A binder has to displace water from a protein surface where oily side chains, charges and backbone polar groups lie side by side, and it has to offer each buried group a suitable partner in return. Here the surface belongs to an Lsr2-like protein from Actinomycetes, possibly a single domain of it, and the binder is a nanobody. All structures and binding effects described here are computed, not measured.

Target sequence: MAKIQKVTFVDDLDGHEIDSDDAHTVSWSWLGVDYELDVSSANLDKVENGKVTVAKLLDVSTRVGGRKRATTTRSNSAPSSSSKSSSSPTTEIREWAIGAGYDVAPRGRLPKDIVDAYEAAH

Starting nanobody: QLQLQESGPGLVKPSETLSLTCTVSGGSISNSIYLWGWIRQPPGKGLEWIGHINSEGLSDYNPSLENRVTISVDTSKNQFSLKLSSVTAADTAVYYCARGSIFNMRAYEYDYRGQGTLVTVSS

Computed backbone of the complex, before any changes:
Amino acid sequence: MAKIQKVTFVDDLDGHEIDSDDAHTVSWSWLGVDYELDVSSANLDKVENGKVTVAKLLDVSTRVGGRKRATTTRSNSAPSSSSKSSSSPTTEIREWAIGAGYDVAPRGRLPKDIVDAYEAAH
Amino acid sequence: QLQLQESGPGLVKPSETLSLTCTVSGGSISNSIYLWGWIRQPPGKGLEWIGHINSEGLSDYNPSLENRVTISVDTSKNQFSLKLSSVTAADTAVYYCARGSIFNMRAYEYDYRGQGTLVTVSS
């Protein structure tokens, strides 16, 4: 018996299902990181004409590659880190790292490289 | 036709702040998909990316400069600006303002650029 797989797209801006004929993948980059989102033709027009803010695009897009060219010597270990978190932020760092595309275990200690990358990005 | 024009002092004393303005004409700075950037070319050297900003005020800076650089946008004047503090002779360069897009931005590629303005840091 043959397997039939159905591919269905969801518009990342509004959550509605999109027919494959109407689905468009938008690729874009911000701060050295590459992103994608899937949208209908109508929402594609909004994105391409600047009707959607970059902040919204960041919120709904999926990271697909890229890497910031940051130096660790520029990392701010100063008060903004402590003002953001007065307790261990391990969960926050893990969630960021997963979203940024790092290979992170779901539990346990964070690798030093990942913590250093988080500090450089913040 | 979109045009970018740099303006500001061509001579800045060491330790002072370099300040430049880019005036955009033939198009609007308000569209948030565009990135408004500053790049520079020291004499006899390659281009160096300084940073960029969109119309919403979201900015990104070259890590080697970020503690001295501020880029600002004024959508009501259709302008964006550069301030680079604590300059030295190493900051002498031709400074260009430029436009890119978040959709075609690969490693700081810009599709429009001003003519450039020489800024000399000298006593």
């Amino acid at each position: 018996m043959a397997k039939i797989q159905k591919v269905t797209f969801v518009d990342d801006l509004d959550g509605h299902e999109i027919d494959s004929d109407d689905a468009h993948t938008v690729s874009w980059s911000w701060l050295g990181v590459d992103y994608e989102l899937d949208v209908s033709s109508a929402n594609l027009d909004k994105v391409e004409n600047g009707k959607v803010t970059v902040a919204k695009l960041l919120d709904v897009s999926t990271r697909v590659g890229g890497r910031k060219r940051a130096t660790t010597t520029r990392s701010n270990s100063a008060p903004s880190s402590s003002s953001k978190s007065s307790s261990s932020p391990t969960t926050e760092i893990r969630e960021w790292a997963i979203g940024a595309g790092y290979d992170v275990a779901p539990r346990g200690r964070l690798p030093k490289d990942i913590v250093d990358a988080y500090e450089a990005a913040h | 036709q979109l045009q970018l024009q740099e303006s500001g002092p061509g001579l800045v004393k060491p330790s002072e702040t370099l300040s430049l303005t880019c005036t955009v004409s033939g198009g609007s700075i308000s569209n948030s998909i565009y990135l408004w950037g500053w790049i520079r070319q020291p004499p006899g050297k390659g281009l160096e990316w300084i940073g960029h900003i969109n119309s919403e005020g979201l900015s990104d800076y070259n890590p080697s400069l970020e503690n001295r650089v501020t880029i600002s946008v004024d959508t009501s004047k259709n302008q964006f600006s550069l301030k680079l503090s604590s300059v030295t002779a190493a900051d002498t360069a031709v400074y260009y303002c430029a436009r890119g897009s978040i959709f075609n931005m690969r490693a700081y590629e810009y599709d429009y650029r001003g003519q450039g303005t020489l800024v000399t840091v000298s006593s």

Residues are numbered sequentially along each chain, not by an antibody scheme, and mutations are always in the nanobody. Each mutant is made from the best design so far, the incumbent, and compared with it. The starting design has no reliable modelled position on the target, so its residues have no assignable contacts.

The first mutant, N54L/R106I, puts aliphatic side chains in place of a CDR2 asparagine and a CDR3 arginine. It is predicted to bind more weakly. No definite pose emerges, which suggests that adding hydrophobic surface is not enough to anchor the nanobody.

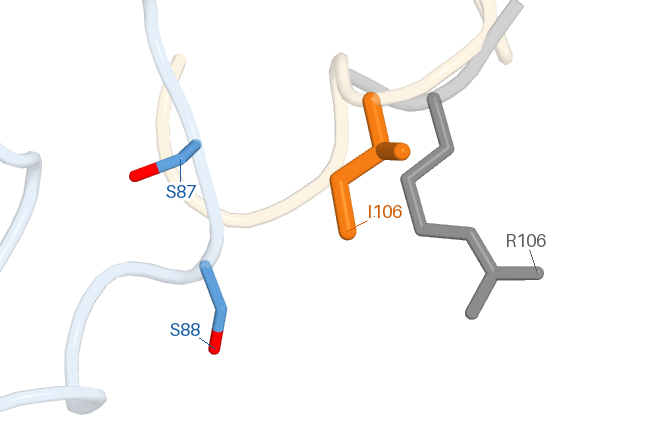
R106I is shown near target S87 and S88, with the old side chain gray, the new one orange and target residues blue. Only one of the repeated predictions is pictured each time, with dashes for its possible hydrogen bonds; a bond that most other predictions lack is treated as absent in the text.

L35F/M105I makes a CDR1 leucine aromatic and gives CDR3 a branched isoleucine in place of a flexible methionine. The modelled interaction stays about the same, and the starting design remains the incumbent. Neither new side chain has an identifiable partner.

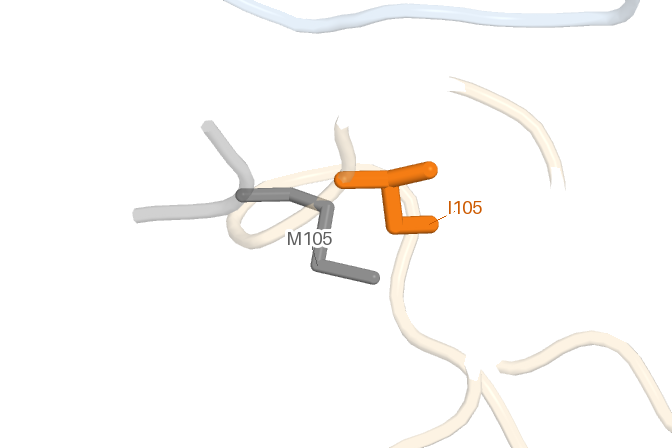
M105I is shown with no target residue close enough to draw.

L58M/Y108H exchanges a CDR2 leucine for methionine and a CDR3 tyrosine for the smaller histidine. The pair is predicted to be harmless, but it brings no advantage and is not kept. The binding geometry is still unresolved.

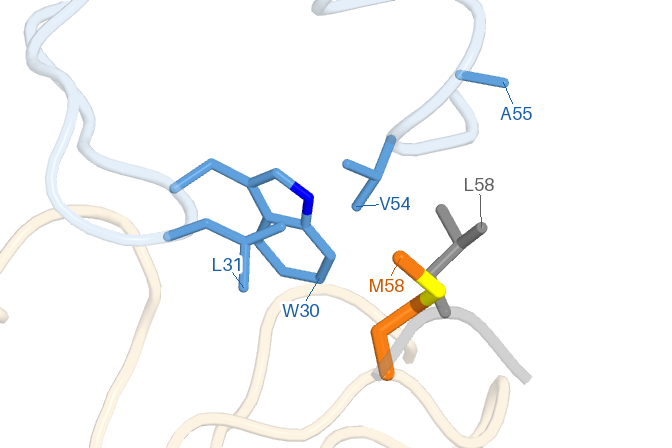
L58M is shown with target W30, L31, V54 and A55.

I102L/F103P alters neighboring hydrophobic residues in CDR3. The result is a predicted loss. Proline removes an aromatic ring and restricts the backbone, either of which could matter, but there are no dependable contacts to check this against.

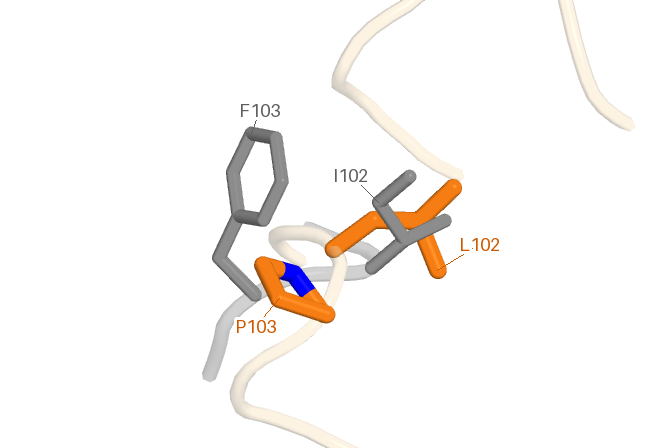
I102L and F103P are shown with no target residue within drawing range.

In CDR2, N54I/E56T replaces an amide and an acid with beta-branched side chains. The calculation disfavors it. With the pose still uncertain, the cost cannot be traced to either mutation.

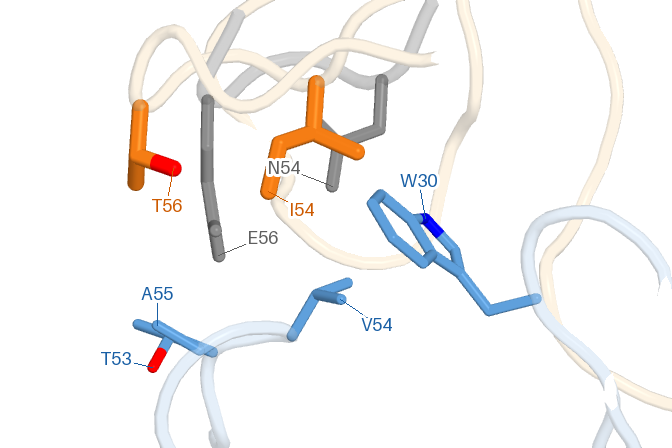
N54I and E56T appear beside target W30, T53, V54 and A55.

N54F/F103L adds an aromatic ring to CDR2 and takes one from CDR3. The modelled interaction gets weaker, and again there is no settled interface to explain why.

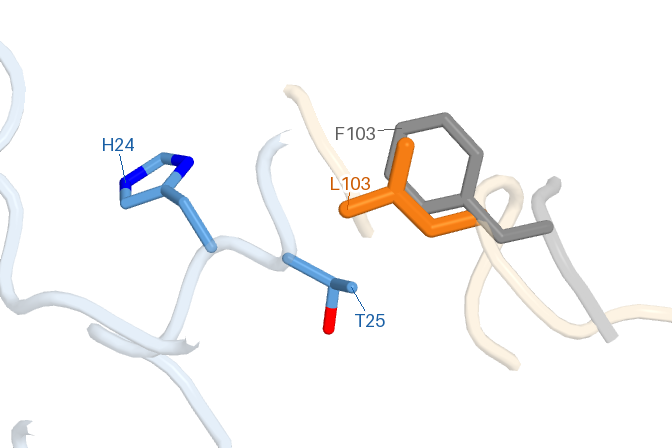
F103L is shown near target H24 and T25.

N31L/I102T makes CDR1 more hydrophobic and CDR3 more polar. This combination is predicted to be harmful. It yields no clear pose, although both mutants that replace I102 have now lost ground, a tentative sign that the isoleucine is useful.

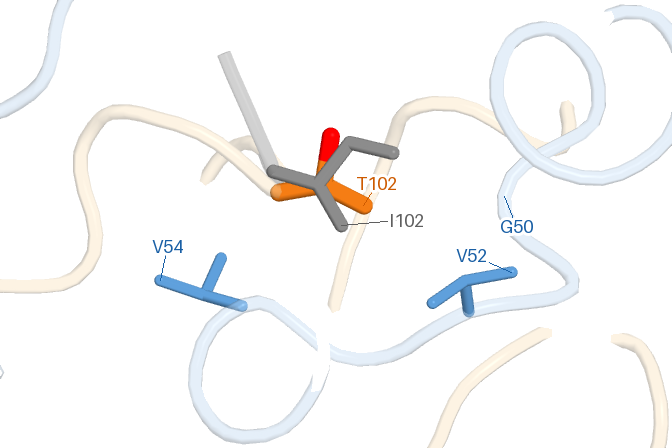
I102T appears with target G50, V52 and V54.

L35Y/N54L, still made from the starting design, places a tyrosine in CDR1 and a leucine in CDR2. It is predicted to bind more tightly and becomes the incumbent. A defined pose now appears, in which Y35 lies against target W30 and L54 touches both target W30 and V54. Covering the broad indole ring and the nearby valine plausibly gives the nanobody a hydrophobic anchor. Neither mutation can take the credit alone: N54L was disfavored alongside R106I, and a phenylalanine at position 35 made no difference alongside M105I.

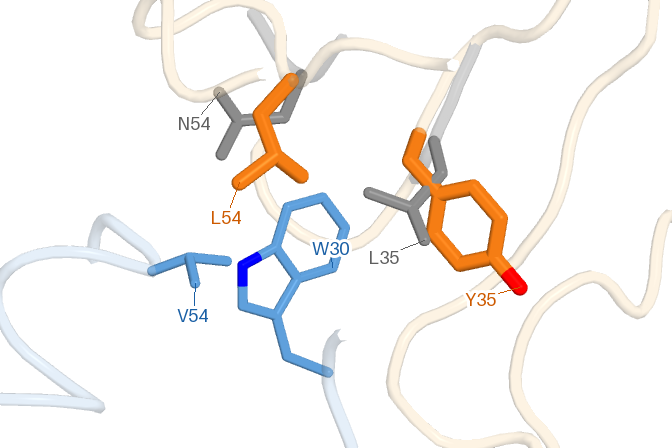
L35Y and N54L are shown with target W30 and V54.

L54K/N104Q puts a charge in place of the leucine that covers target W30 and V54, and lengthens CDR3 residue 104, whose backbone hydrogen-bonds to target S29. The predicted loss is large. The pose is no longer defined, probably in part because lysine's charge is costly to bury against nonpolar groups, though the glutamine may contribute.

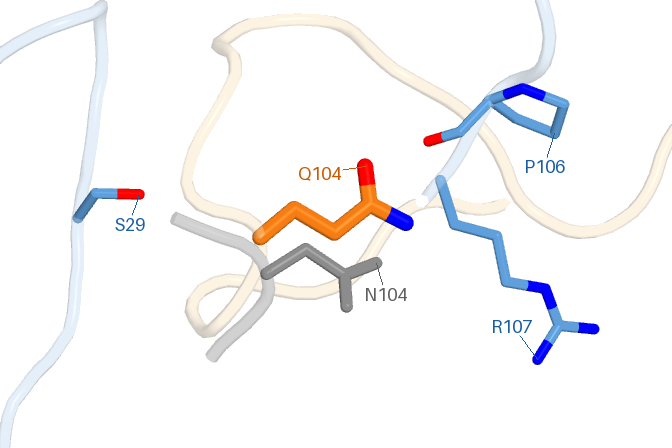
N104Q is shown with the target's S29, P106 and R107.

L54S/Y110Q shrinks the same leucine and replaces a CDR3 tyrosine that has no consistent target contact. This mutant is predicted to bind far more weakly, and it cannot be placed reliably. Serine is likely too small and polar to cover the patch, while Y110 could have a role in supporting the loop.

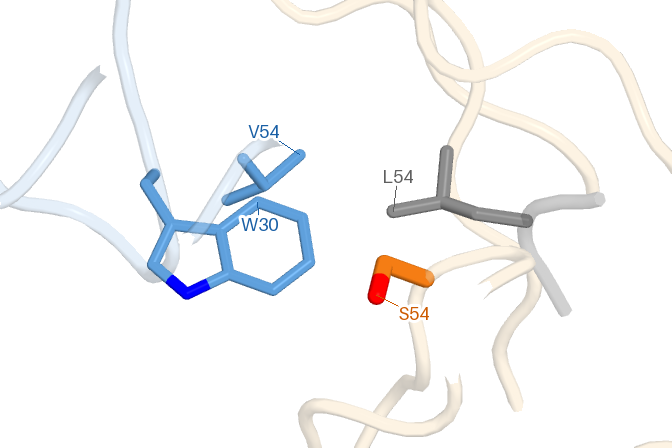
L54S appears beside target W30 and V54.

L54W/Y108E sets a bulky aromatic opposite target W30 and V54, and an acid at a CDR3 position with no lasting contact. The calculation strongly disfavors it, and the binding geometry becomes uncertain. If position 54 is responsible, shape matters there as well as hydrophobicity, since tryptophan may not fit where leucine does.

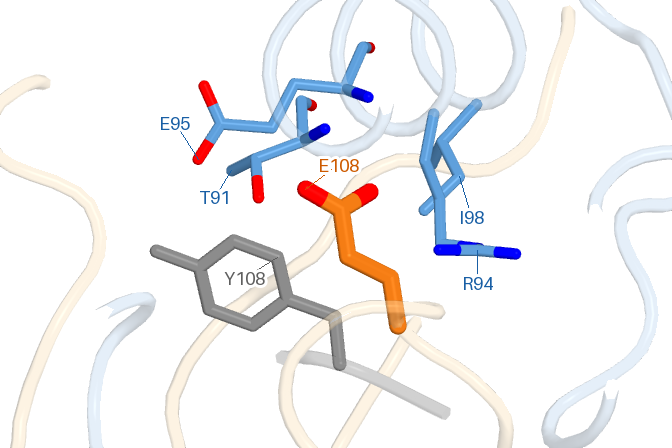
Y108E is shown with target T91, R94, E95 and I98.

Y35N/Y108R replaces the tyrosine resting on target W30 with a small amide and gives position 108 a positive charge. The modelled interaction gets much weaker, with no trustworthy pose. Losing the ring against the tryptophan is a reasonable explanation, although the arginine's effect is not separated from it.

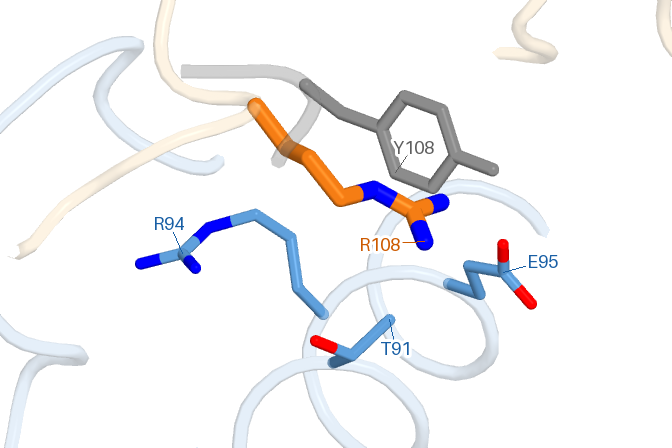
Y108R is shown with target T91, R94 and E95.

S32A/A107Y changes a CDR1 serine that touches target G50 and hydrogen-bonds to the backbone of target G50 and V52, along with a CDR3 alanine that touches target L31. The pair is predicted to be helpful and is carried forward. The pose shifts, and A32 stays against target G50 with a backbone-to-backbone hydrogen bond, which needs no hydroxyl. Y107 reaches target S29, G32 and D34 and hydrogen-bonds to that aspartate. Its wider reach may outweigh the lost bond to target V52, but the alanine could also help the nanobody settle.

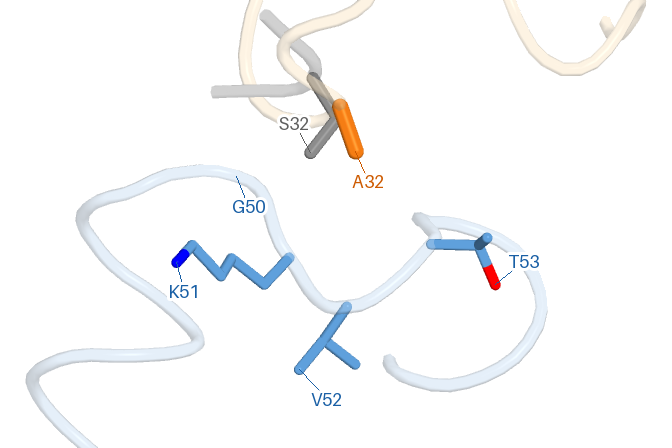
S32A appears with target G50, K51, V52 and T53.

N104S/Y108G trims two CDR3 residues. In the incumbent, N104 bonds through its backbone to target S29, and Y108 now leans on target L31. The result is a large predicted gain, and this mutant takes over as incumbent.

Neither new residue keeps a steady contact, so the explanation probably lies in their surroundings. The nanobody's L58 and Y107 both gain contact with target W30, and Y107 hydrogen-bonds to the backbone of target L31, while the nanobody's M105 leaves target S27, W28 and S29. Smaller side chains, perhaps with glycine's backbone freedom, may let the loops close around the tryptophan. The earlier substitutions at 104 and 108 came with other partners in other backgrounds, so they do not reveal which mutation matters more.

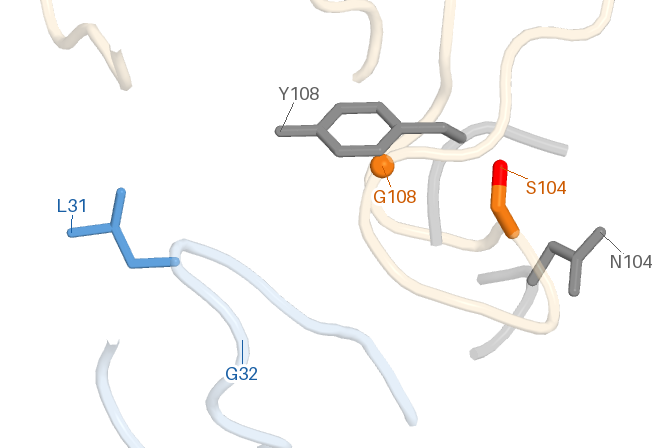
N104S and Y108G are shown with target L31 and G32.

I33Q/L58D changes a CDR1 isoleucine that only grazes target V47, E48 and G50, and the CDR2 leucine lying against target W30 and V54. Binding is predicted to be far weaker, and the pose loses definition. The aspartate is the likelier cause, because it brings a strongly hydrated carboxylate to a nonpolar contact, but it is not tested alone.

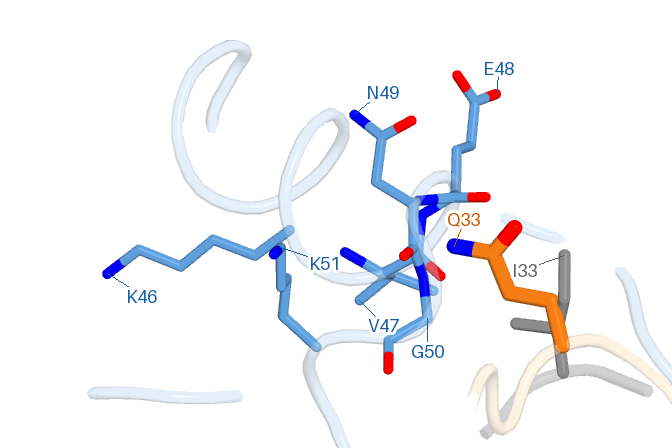
I33Q is shown beside target residues K46 through K51.

I102H/Y107I alters two CDR3 contacts. I102 sits against target W28 and V54 and pairs its backbone with that of target S29, while Y107 spans target S29 through G32 and bonds to the backbone of target L31. The pair is predicted to be very harmful, leaving no dependable pose. Histidine is probably too polar for the first site, and isoleucine at the second has neither tyrosine's flat ring nor its hydroxyl.

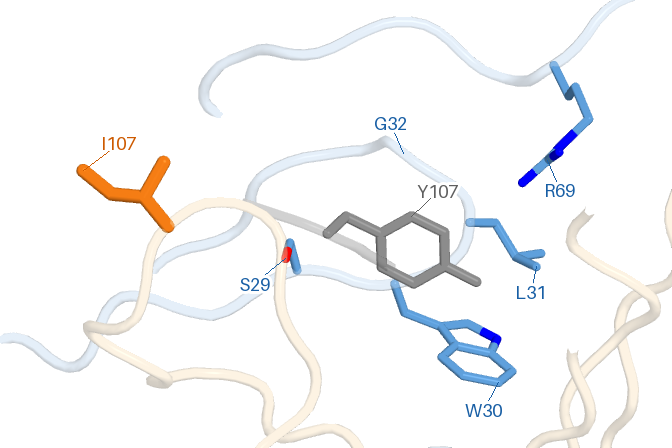
Y107I is shown with target S29, W30, L31, G32 and R69.

The best design is therefore S32A/L35Y/N54L/N104S/A107Y/Y108G. It has a confidently modelled interface and is predicted to bind far more tightly than the starting nanobody.

Final sequence: QLQLQESGPGLVKPSETLSLTCTVSGGSISNAIYYWGWIRQPPGKGLEWIGHILSEGLSDYNPSLENRVTISVDTSKNQFSLKLSSVTAADTAVYYCARGSIFSMRYGEYDYRGQGTLVTVSS

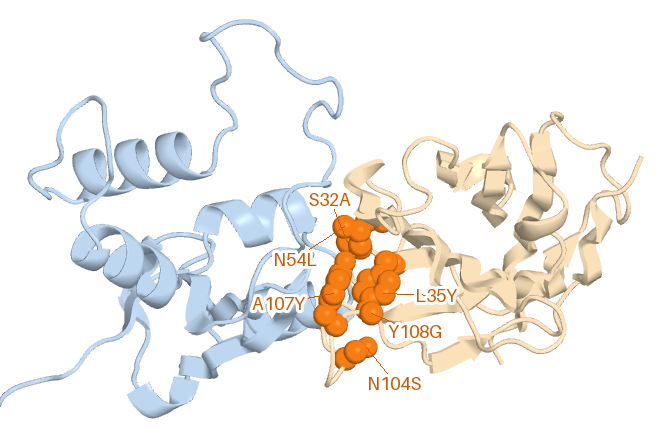
The whole final complex is shown with the target pale blue, the nanobody pale orange and side chains that differ from the start as orange spheres.

The predictions favor a binder that surrounds target W30 and covers the nearby target V54. The nanobody does this with a tyrosine at 35 and leucines at 54 and 58, joined by its unchanged H52. In CDR3, hydrophobic residues extend the interface, with I102 against target W28 and V54, and F103 against target V26, W28 and V47. A tyrosine at 107 supplies both a ring to lie along target S29 through G32 and a hydrogen bond.

The favored polar contacts mostly involve the target's backbone. The nanobody's A32 bonds to target G50, E56 to target V54 and A55, I102 to target S29 and Y107 to target L31, while its D60 adds a salt bridge to target R69. Small residues at 104 and 108 are favored together, apparently because they let other residues fit.

The calculations argue against charged, small polar or oversized residues at 54, an acid at 58, polar residues at 102, and loss of the rings at 35, 103 or 107. Each of these preferences is inferred from paired mutations, so it is most convincing where the modelled contacts point the same way.